Side-chain swaps in a nanobody against a Cytophagaceae nucleotidyltransferase domain-containing protein

The target was a nucleotidyltransferase domain-containing protein from Cytophagaceae, possibly a single domain of it: MNKYGLDNDVLAEIAAIFEQYPPVSRVVLFGSRAMGTHRPGSDIDLAIEGDDLGLWDIVNLLDALEELDLLYSFDLLNRQNIAEPALIDHINRVGVPIYNRLPVTAS

The starting nanobody, numbered sequentially along its chain, was: DVQLVESGGGLVQPGGSLRLSCAASESISGIFGMAWYRQGPGEQRELVAVITRRRVLLYADSVKGRFTISRDNAKNMVYLLMSNLRPEDTAVYYCNRGEDAPWGQGTQVTVSS

Predicted starting complex, target first:
């Protein structure tokens, strides 16, 4: 169990969902778990980044995350749609990258 | 491919209720989210409500508190319970499983005094 209250197996399962979803390039954990102020029942707050992400991408990813049958609830936001300056600042200050898509290299 | 058929529309007075049904040709228990859309006269099709396999994801602000989306995977059905209907809810209602999925014929809802 790491300092976010999630073990590495849980983080690996979450990352695998995003790896299988090419439009997503990066996922950042934020909120109480990223700050270490979470309770056992706290949501897993995720901000996703990528090209042309829309409503059905959120629906499909939530559906896949919920299929993991974890005891956690997910809150999934499209980073590009976040307009509130305080939330942007929060994510930038305390956000924890949990998934980054490796580029297909020319080398 | 899953075929979706809408039904349950009709003429109703303001303040009335209707339950729309979306029948699927195949099991939907292991498939993605389902949504209701509507298209009023001369308008673009707009999102009304979205449900994932396990929970309701969202409602349009205009229907929040009045409409309830639900699903019954055993019957391969998705429902939209509409209450406190207003003339502005007059539209053809469609269910769909994604932006690229084929659209059905829809079901007409008319709210008129």
């Amino acid at each position: 169990m790491n300092k976010y209250g999630l073990d590495n197996d849980v983080l690996a399962e979450i990352a695998a969902i995003f790896e299988q979803y090419p439009p997503v390039s990066r996922v950042v954990l934020f909120g109480s778990r990223a700050m270490g102020t979470h309770r056992p029942g706290s949501d897993i707050d995720l901000a996703i980044e990528g090209d042309d992400l829309g409503l059905w991408d959120i629906v499909n990813l939530l559906d896949a995350l919920e299929e993991l049958d974890l005891l956690y609830s997910f809150d999934l936001l499209n980073r590009q749609n976040i307009a509130e300056p305080a939330l942007i600042d929060h994510i930038n200050r305390v956000g924890v990258p949990i998934y980054n898509r490796l580029p297909v290299t020319a080398s | 491919d899953v075929q979706l058929v809408e039904s349950g529309g009709g003429l109703v007075q303001p303040g009335g209720s209707l339950r729309l049904s979306c029948a699927a040709s195949e099991s939907i228990s292991g498939i993605f989210g389902m949504a209701w859309y509507r298209q009023g006269p001369g308008e673009q099709r707009e999102l009304v409500a979205v449900i994932t396999r396990r929970r309701v994801l969202l409602y349009a602000d205009s229907v929040k508190g009045r409409f309830t989306i639900s699903r019954d995977n055993a019957k391969n059905m998705v429902y939209l319970l509409m209450s406190n209907l207003r003339p502005e809810d007059t539209a053809v209602y469609y269910c769909n499983r994604g932006e690229d999925a084929p659209w059905g014929q829809g079901t007409q809802v008319t709210v008129s005094s």

Nothing was measured in the laboratory; every structure and every verdict came from computational prediction.

The first design, G33->P in CDR1, was predicted to be beneficial. Glycine had only grazed target W56 and V59, whereas the proline ring packed against both and against target D63. Added nonpolar surface and a stiffer loop may both have helped. This design became the template, the running best on which later swaps were made.

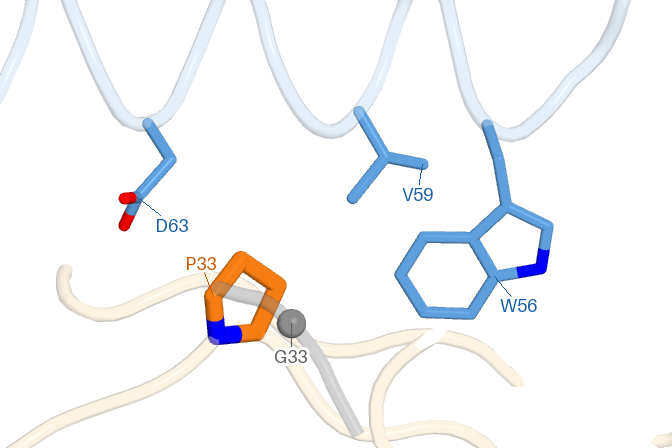
G33->P near target W56, V59 and D63, with the old side chain gray, the new one orange and target residues blue. Throughout, dashed lines are the polar contacts of just the one model drawn; a bond that most other predictions lack is treated as absent in the text.

R97->Y, in CDR3, was predicted to be strongly deleterious. Arginine and tyrosine alike made only glancing contact with target W56, and the small changes around CDR2 included more gains than losses. The contacts did not explain the result, and R97 stayed.

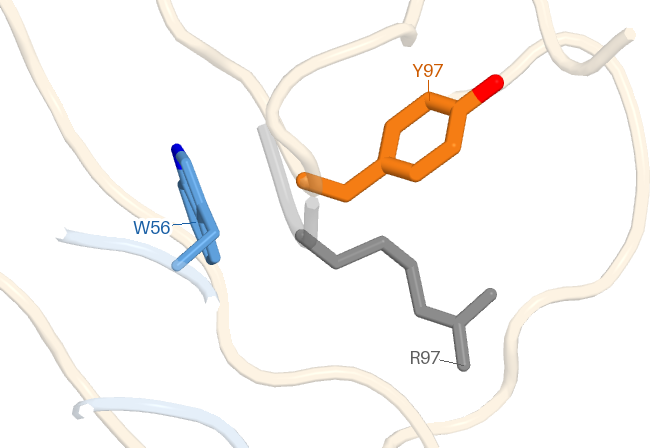
R97->Y near target W56.

For V50->F in CDR2, the prediction was strongly deleterious. Valine had rested against V59 on a target helix, but with phenylalanine the complex could not be modelled with confidence. The ring was probably too large for the space.

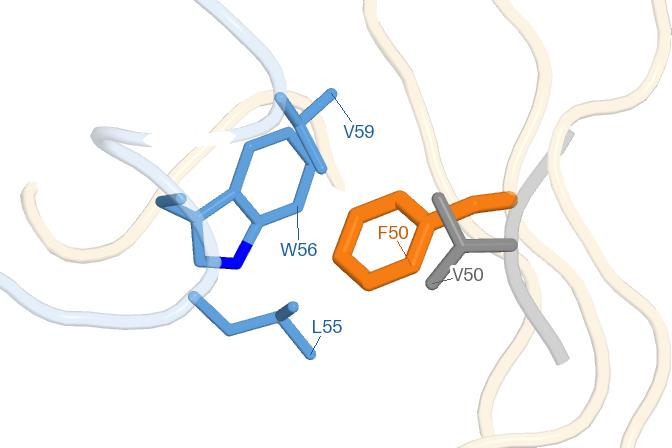
V50->F near target L55, W56 and V59.

The CDR2 pair V50->A and R54->K was predicted to be deleterious. Alanine still reached target V59. Lysine kept the salt bridge to target D69 but lacked arginine's hydrogen bonds to the backbone of target E66 and Y72. The nanobody also shifted, gaining some nonpolar packing while losing hydrogen bonds from its Y37 to target W56 and from its R55 to the target F74 backbone. Neither swap could be blamed individually, and the template was unchanged.

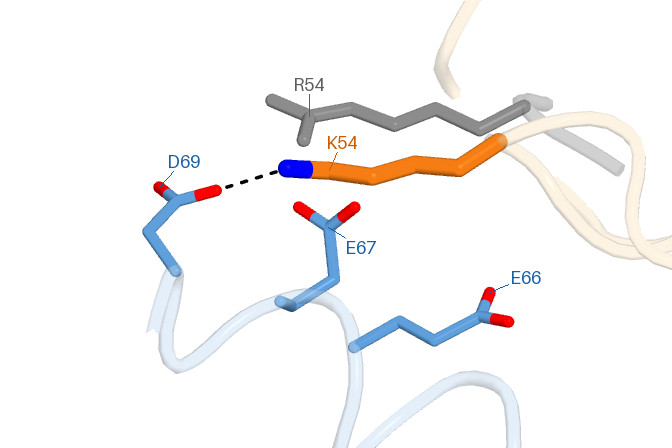
R54->K near target E66, E67 and D69, with the old binder laid onto the new pose.

A strongly deleterious effect was predicted for L57->I in CDR2. Leucine had only brushed target V59 and L62, yet its isomer left no reliable binding pose. Branching close to the backbone may have disturbed the loop, although the contacts offered no explanation.

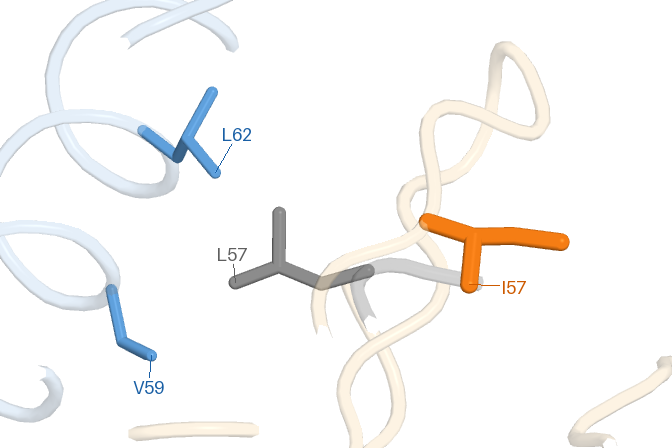
L57->I near target V59 and L62.

Combining V50->A with V56->T, also in CDR2, was predicted to be beneficial. Alanine again lay against target V59. Binder V56 had lacked a consistent partner, but threonine packed on target L62 and hydrogen-bonded to target E66, suiting a spot where nonpolar and acidic residues meet. The pose shifted, costing binder Y37 and R55 their hydrogen bonds as before, while binder L47 gained packing on target W56 and binder T52 on target D63 and E66. Both swaps entered the template.

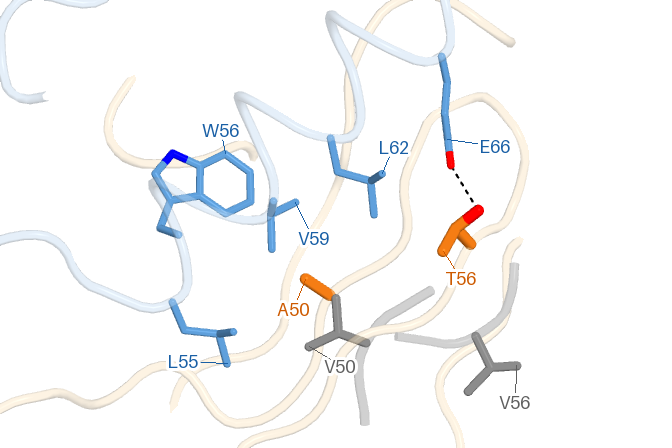
V50->A and V56->T near target L55, W56, V59, L62 and E66.

R54->K together with L58->R, both in CDR2, was predicted to be beneficial. Lysine retained the salt bridge to target D69 and exchanged the one to target E67 for packing. R58 kept leucine's contacts with target L55 and V59, though not L62, and binder A50 now reached target W56. Arginine's long stem can cover nonpolar surface, and its charge may suit this acidic target, but the credit could not be divided. Both swaps were carried forward.

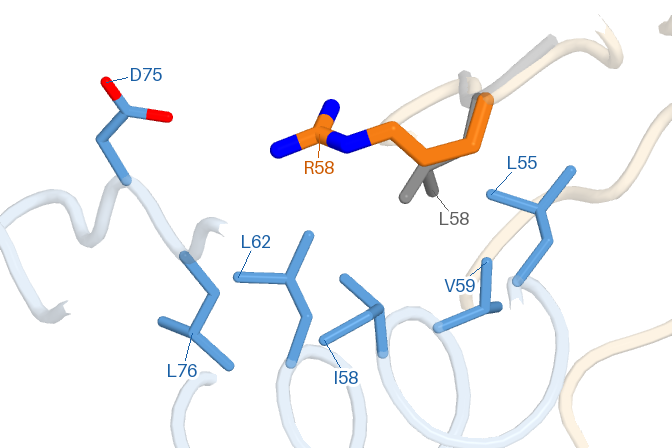
L58->R near target L55, I58, V59, L62, D75 and L76.

The prediction for K54->Y was strongly deleterious. Tyrosine formed hydrogen bonds with target E66 and D69, but the salt bridge to D69 disappeared, and binder A35 and A50 lost their packing on target W56. Beside three acidic residues, neutral hydrogen bonds were apparently a poor substitute for a positive charge. K54 was retained.

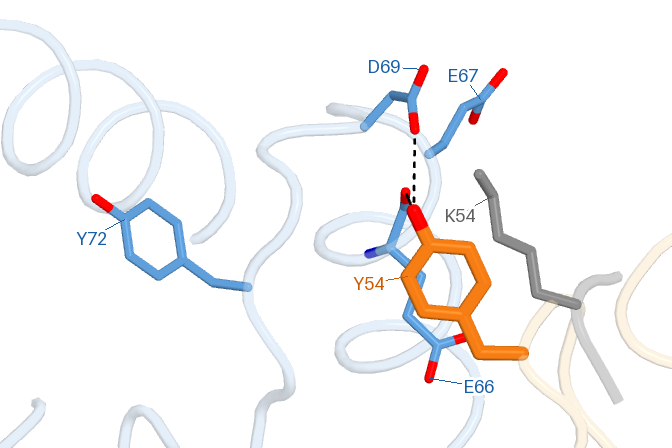
K54->Y near target E66, E67, D69 and Y72.

The design carrying T52->R and K54->S in CDR2 was predicted to be strongly deleterious. No trustworthy pose emerged. In the template, T52 had nestled against target L62, D63 and E66 and hydrogen-bonded to E66, while K54 paired with target D69. Crowding by arginine, loss of the lysine's charge, or both could have been responsible.

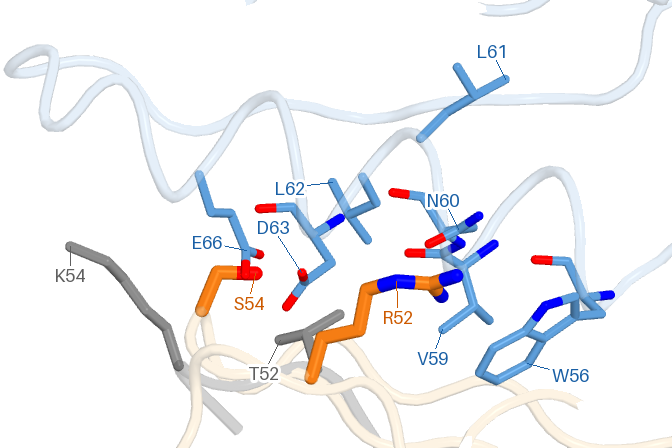
T52->R and K54->S, laid onto the earlier design's pose, near target W56, V59, N60, L62, D63 and E66.

A50->L was predicted to be strongly deleterious. Leucine added target L55 to alanine's contacts with W56 and V59, but the nanobody moved. Although binder Y37 regained its hydrogen bond, binder L47, T52 and T56 lost packing on target W56, E66 and L62, respectively. As with phenylalanine, extra bulk here seemed to disrupt the surrounding fit.

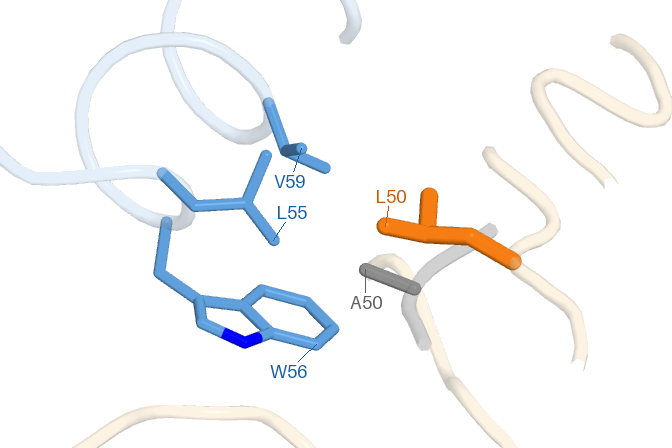
A50->L near target L55, W56 and V59.

Pairing A35->I in CDR1 with T56->K gave a strongly deleterious prediction. Alanine had packed on target W56, whereas the larger isoleucine only skimmed it, and binder P33 and A50 lost that tryptophan too. Lysine stayed against target L62 but hydrogen-bonded to target S73 instead of E66. Either the loosened tryptophan patch or the missing bond to E66 may have mattered, and neither swap was kept.

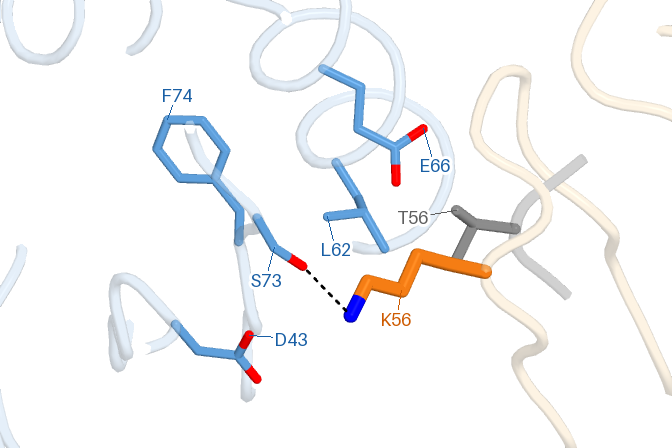
T56->K near target D43, L62, E66, S73 and F74.

L57->P was predicted to be beneficial. Neither residue touched the target consistently in this pose, so the contacts did not account for the gain. Proline may have held CDR2 in a useful shape, which would fit with isoleucine having disturbed it. The swap joined the template.

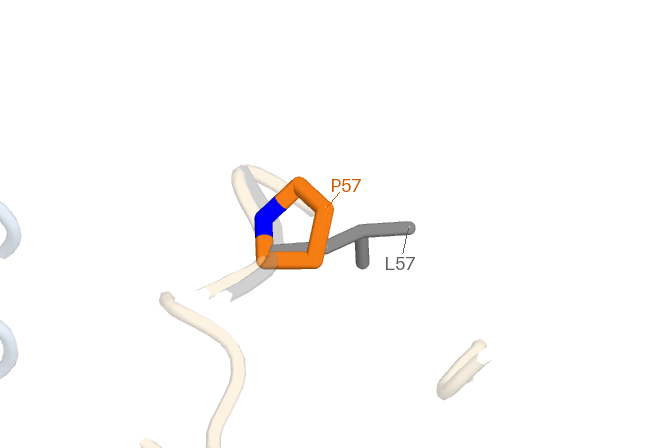
L57->P, with no target residue close enough to be drawn.

Together, P33->I and the CDR2 swap Y59->E were predicted to be deleterious. Isoleucine kept proline's contacts with target W56 and D63 and added V59 and N60, but binder A35 lost its packing on that tryptophan. Glutamate, like tyrosine, scarcely met target L55. The cost could have come from losing proline's rigidity or from bringing negative charge toward an acidic target. The template stood.

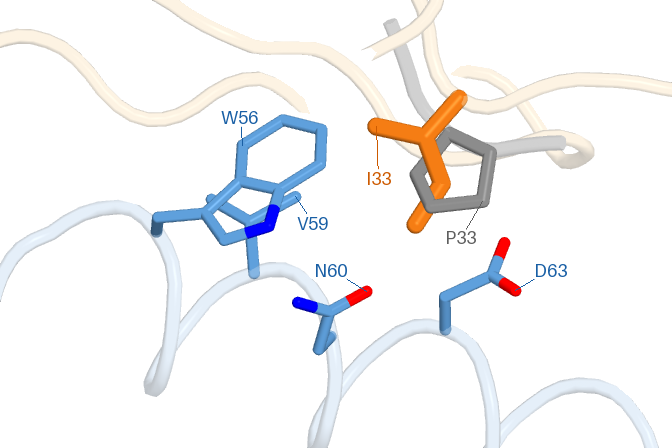
P33->I near target W56, V59, N60 and D63.

T52->I with T56->Y was predicted to be strongly deleterious. Both threonines had packed on target L62 and hydrogen-bonded to target E66, and without them no dependable pose was found. Isoleucine has no hydroxyl and tyrosine holds its own much farther out, so the pair probably added bulk while leaving E66 without these partners.

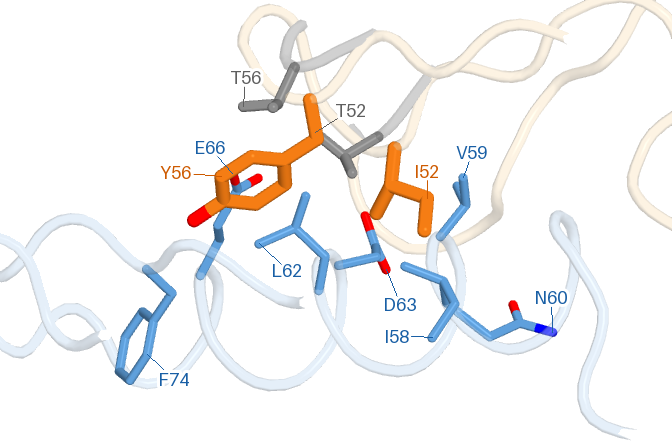
T52->I and T56->Y, laid onto the earlier design's pose, near target I58, V59, N60, L62, D63, E66 and F74.

For A50->S, the predicted effect was strongly deleterious. Serine still touched target V59 but no longer W56, and binder R53 lost its salt bridge to target E67. A hydroxyl is costly to bury against nonpolar groups, which suggested that this position needed to be hydrophobic as well as small.

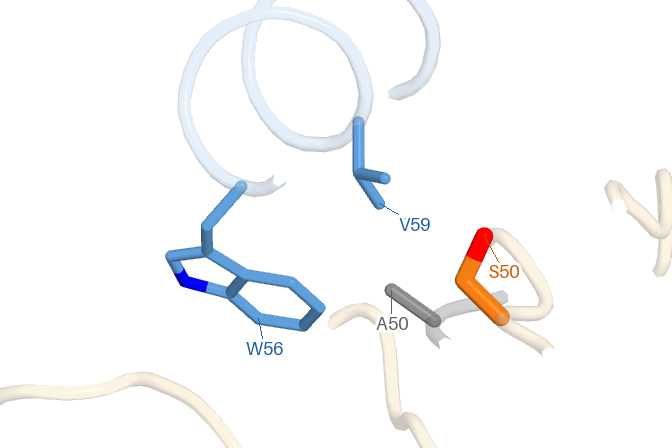
A50->S near target W56 and V59.

The reversion T56->V was predicted to be deleterious. Valine, nearly identical to threonine in shape, packed on target L62 and E66 but could not hydrogen-bond to the glutamate. Because this swap was made alone, it pointed to the hydroxyl as a contributor to the earlier gain from V50->A and V56->T. Threonine remained.

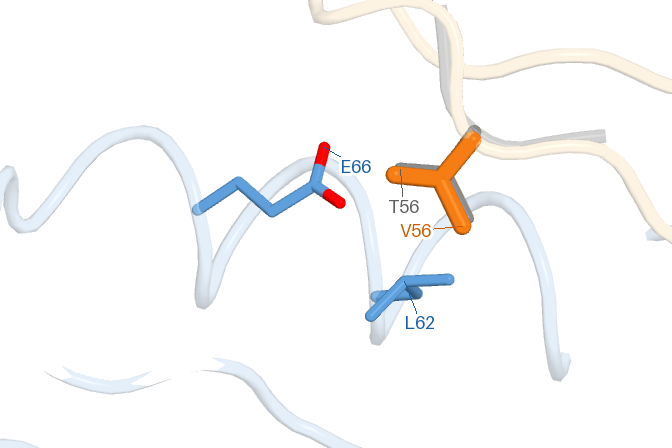
T56->V near target L62 and E66.

Y59->F was predicted to be neutral. Both rings lay at the fringe of the interface, hardly touching target L55, so the tyrosine hydroxyl appeared to matter little. The template kept Y59.

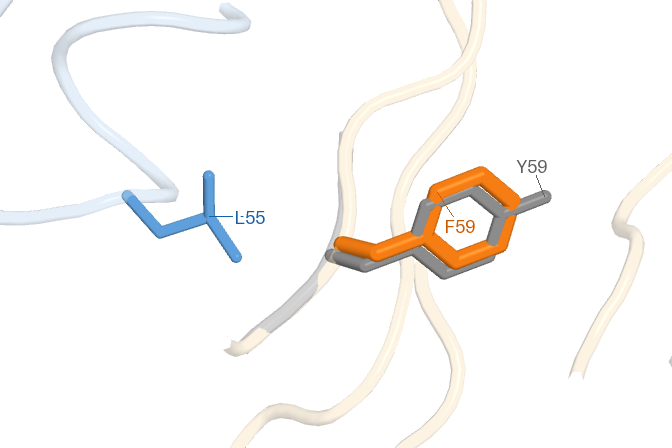
Y59->F near target L55.

The best design overall carried G33->P, V50->A, R54->K, V56->T, L57->P and L58->R. It was predicted to be a large improvement on the start, and its interface was modelled with confidence. Its sequence was: DVQLVESGGGLVQPGGSLRLSCAASESISGIFPMAWYRQGPGEQRELVAAITRKRTPRYADSVKGRFTISRDNAKNMVYLLMSNLRPEDTAVYYCNRGEDAPWGQGTQVTVSS

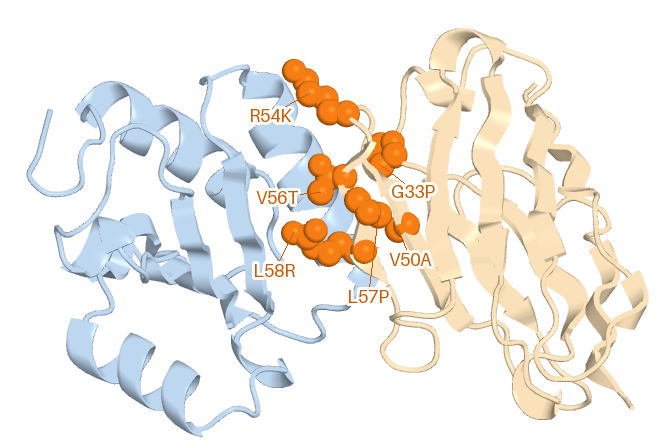
The whole final complex, with the target pale blue, the binder pale orange and the side chains that differ from the start as orange spheres.

The predictions favored a binder that served two neighboring parts of the target. The nonpolar patch of target L55, W56 and V59 was covered by binder P33, A35, L47, A50 and R58. It favored compact nonpolar side chains at binder positions 33, 35 and 50, most clearly alanine at 50, where phenylalanine, leucine and serine were all strongly deleterious in the models.

Toward the acidic stretch, the predictions favored small hydroxyl-bearing residues and then positive charge. Binder T52 and T56 packed on target L62 and hydrogen-bonded to E66, while binder R53 formed salt bridges with target D63 and E67, and binder K54 with target D69. Of these roles, single swaps supported only the hydroxyl at 56 and the basic residue at 54. Proline at binder position 57 and arginine at 97 were also preferred, for reasons the contacts did not reveal. The changes to avoid, on these predictions, were bulk or polarity at 50, loss of the charge at 54, and replacement of the two threonines with larger or purely nonpolar side chains, even when a swap appeared to add contacts.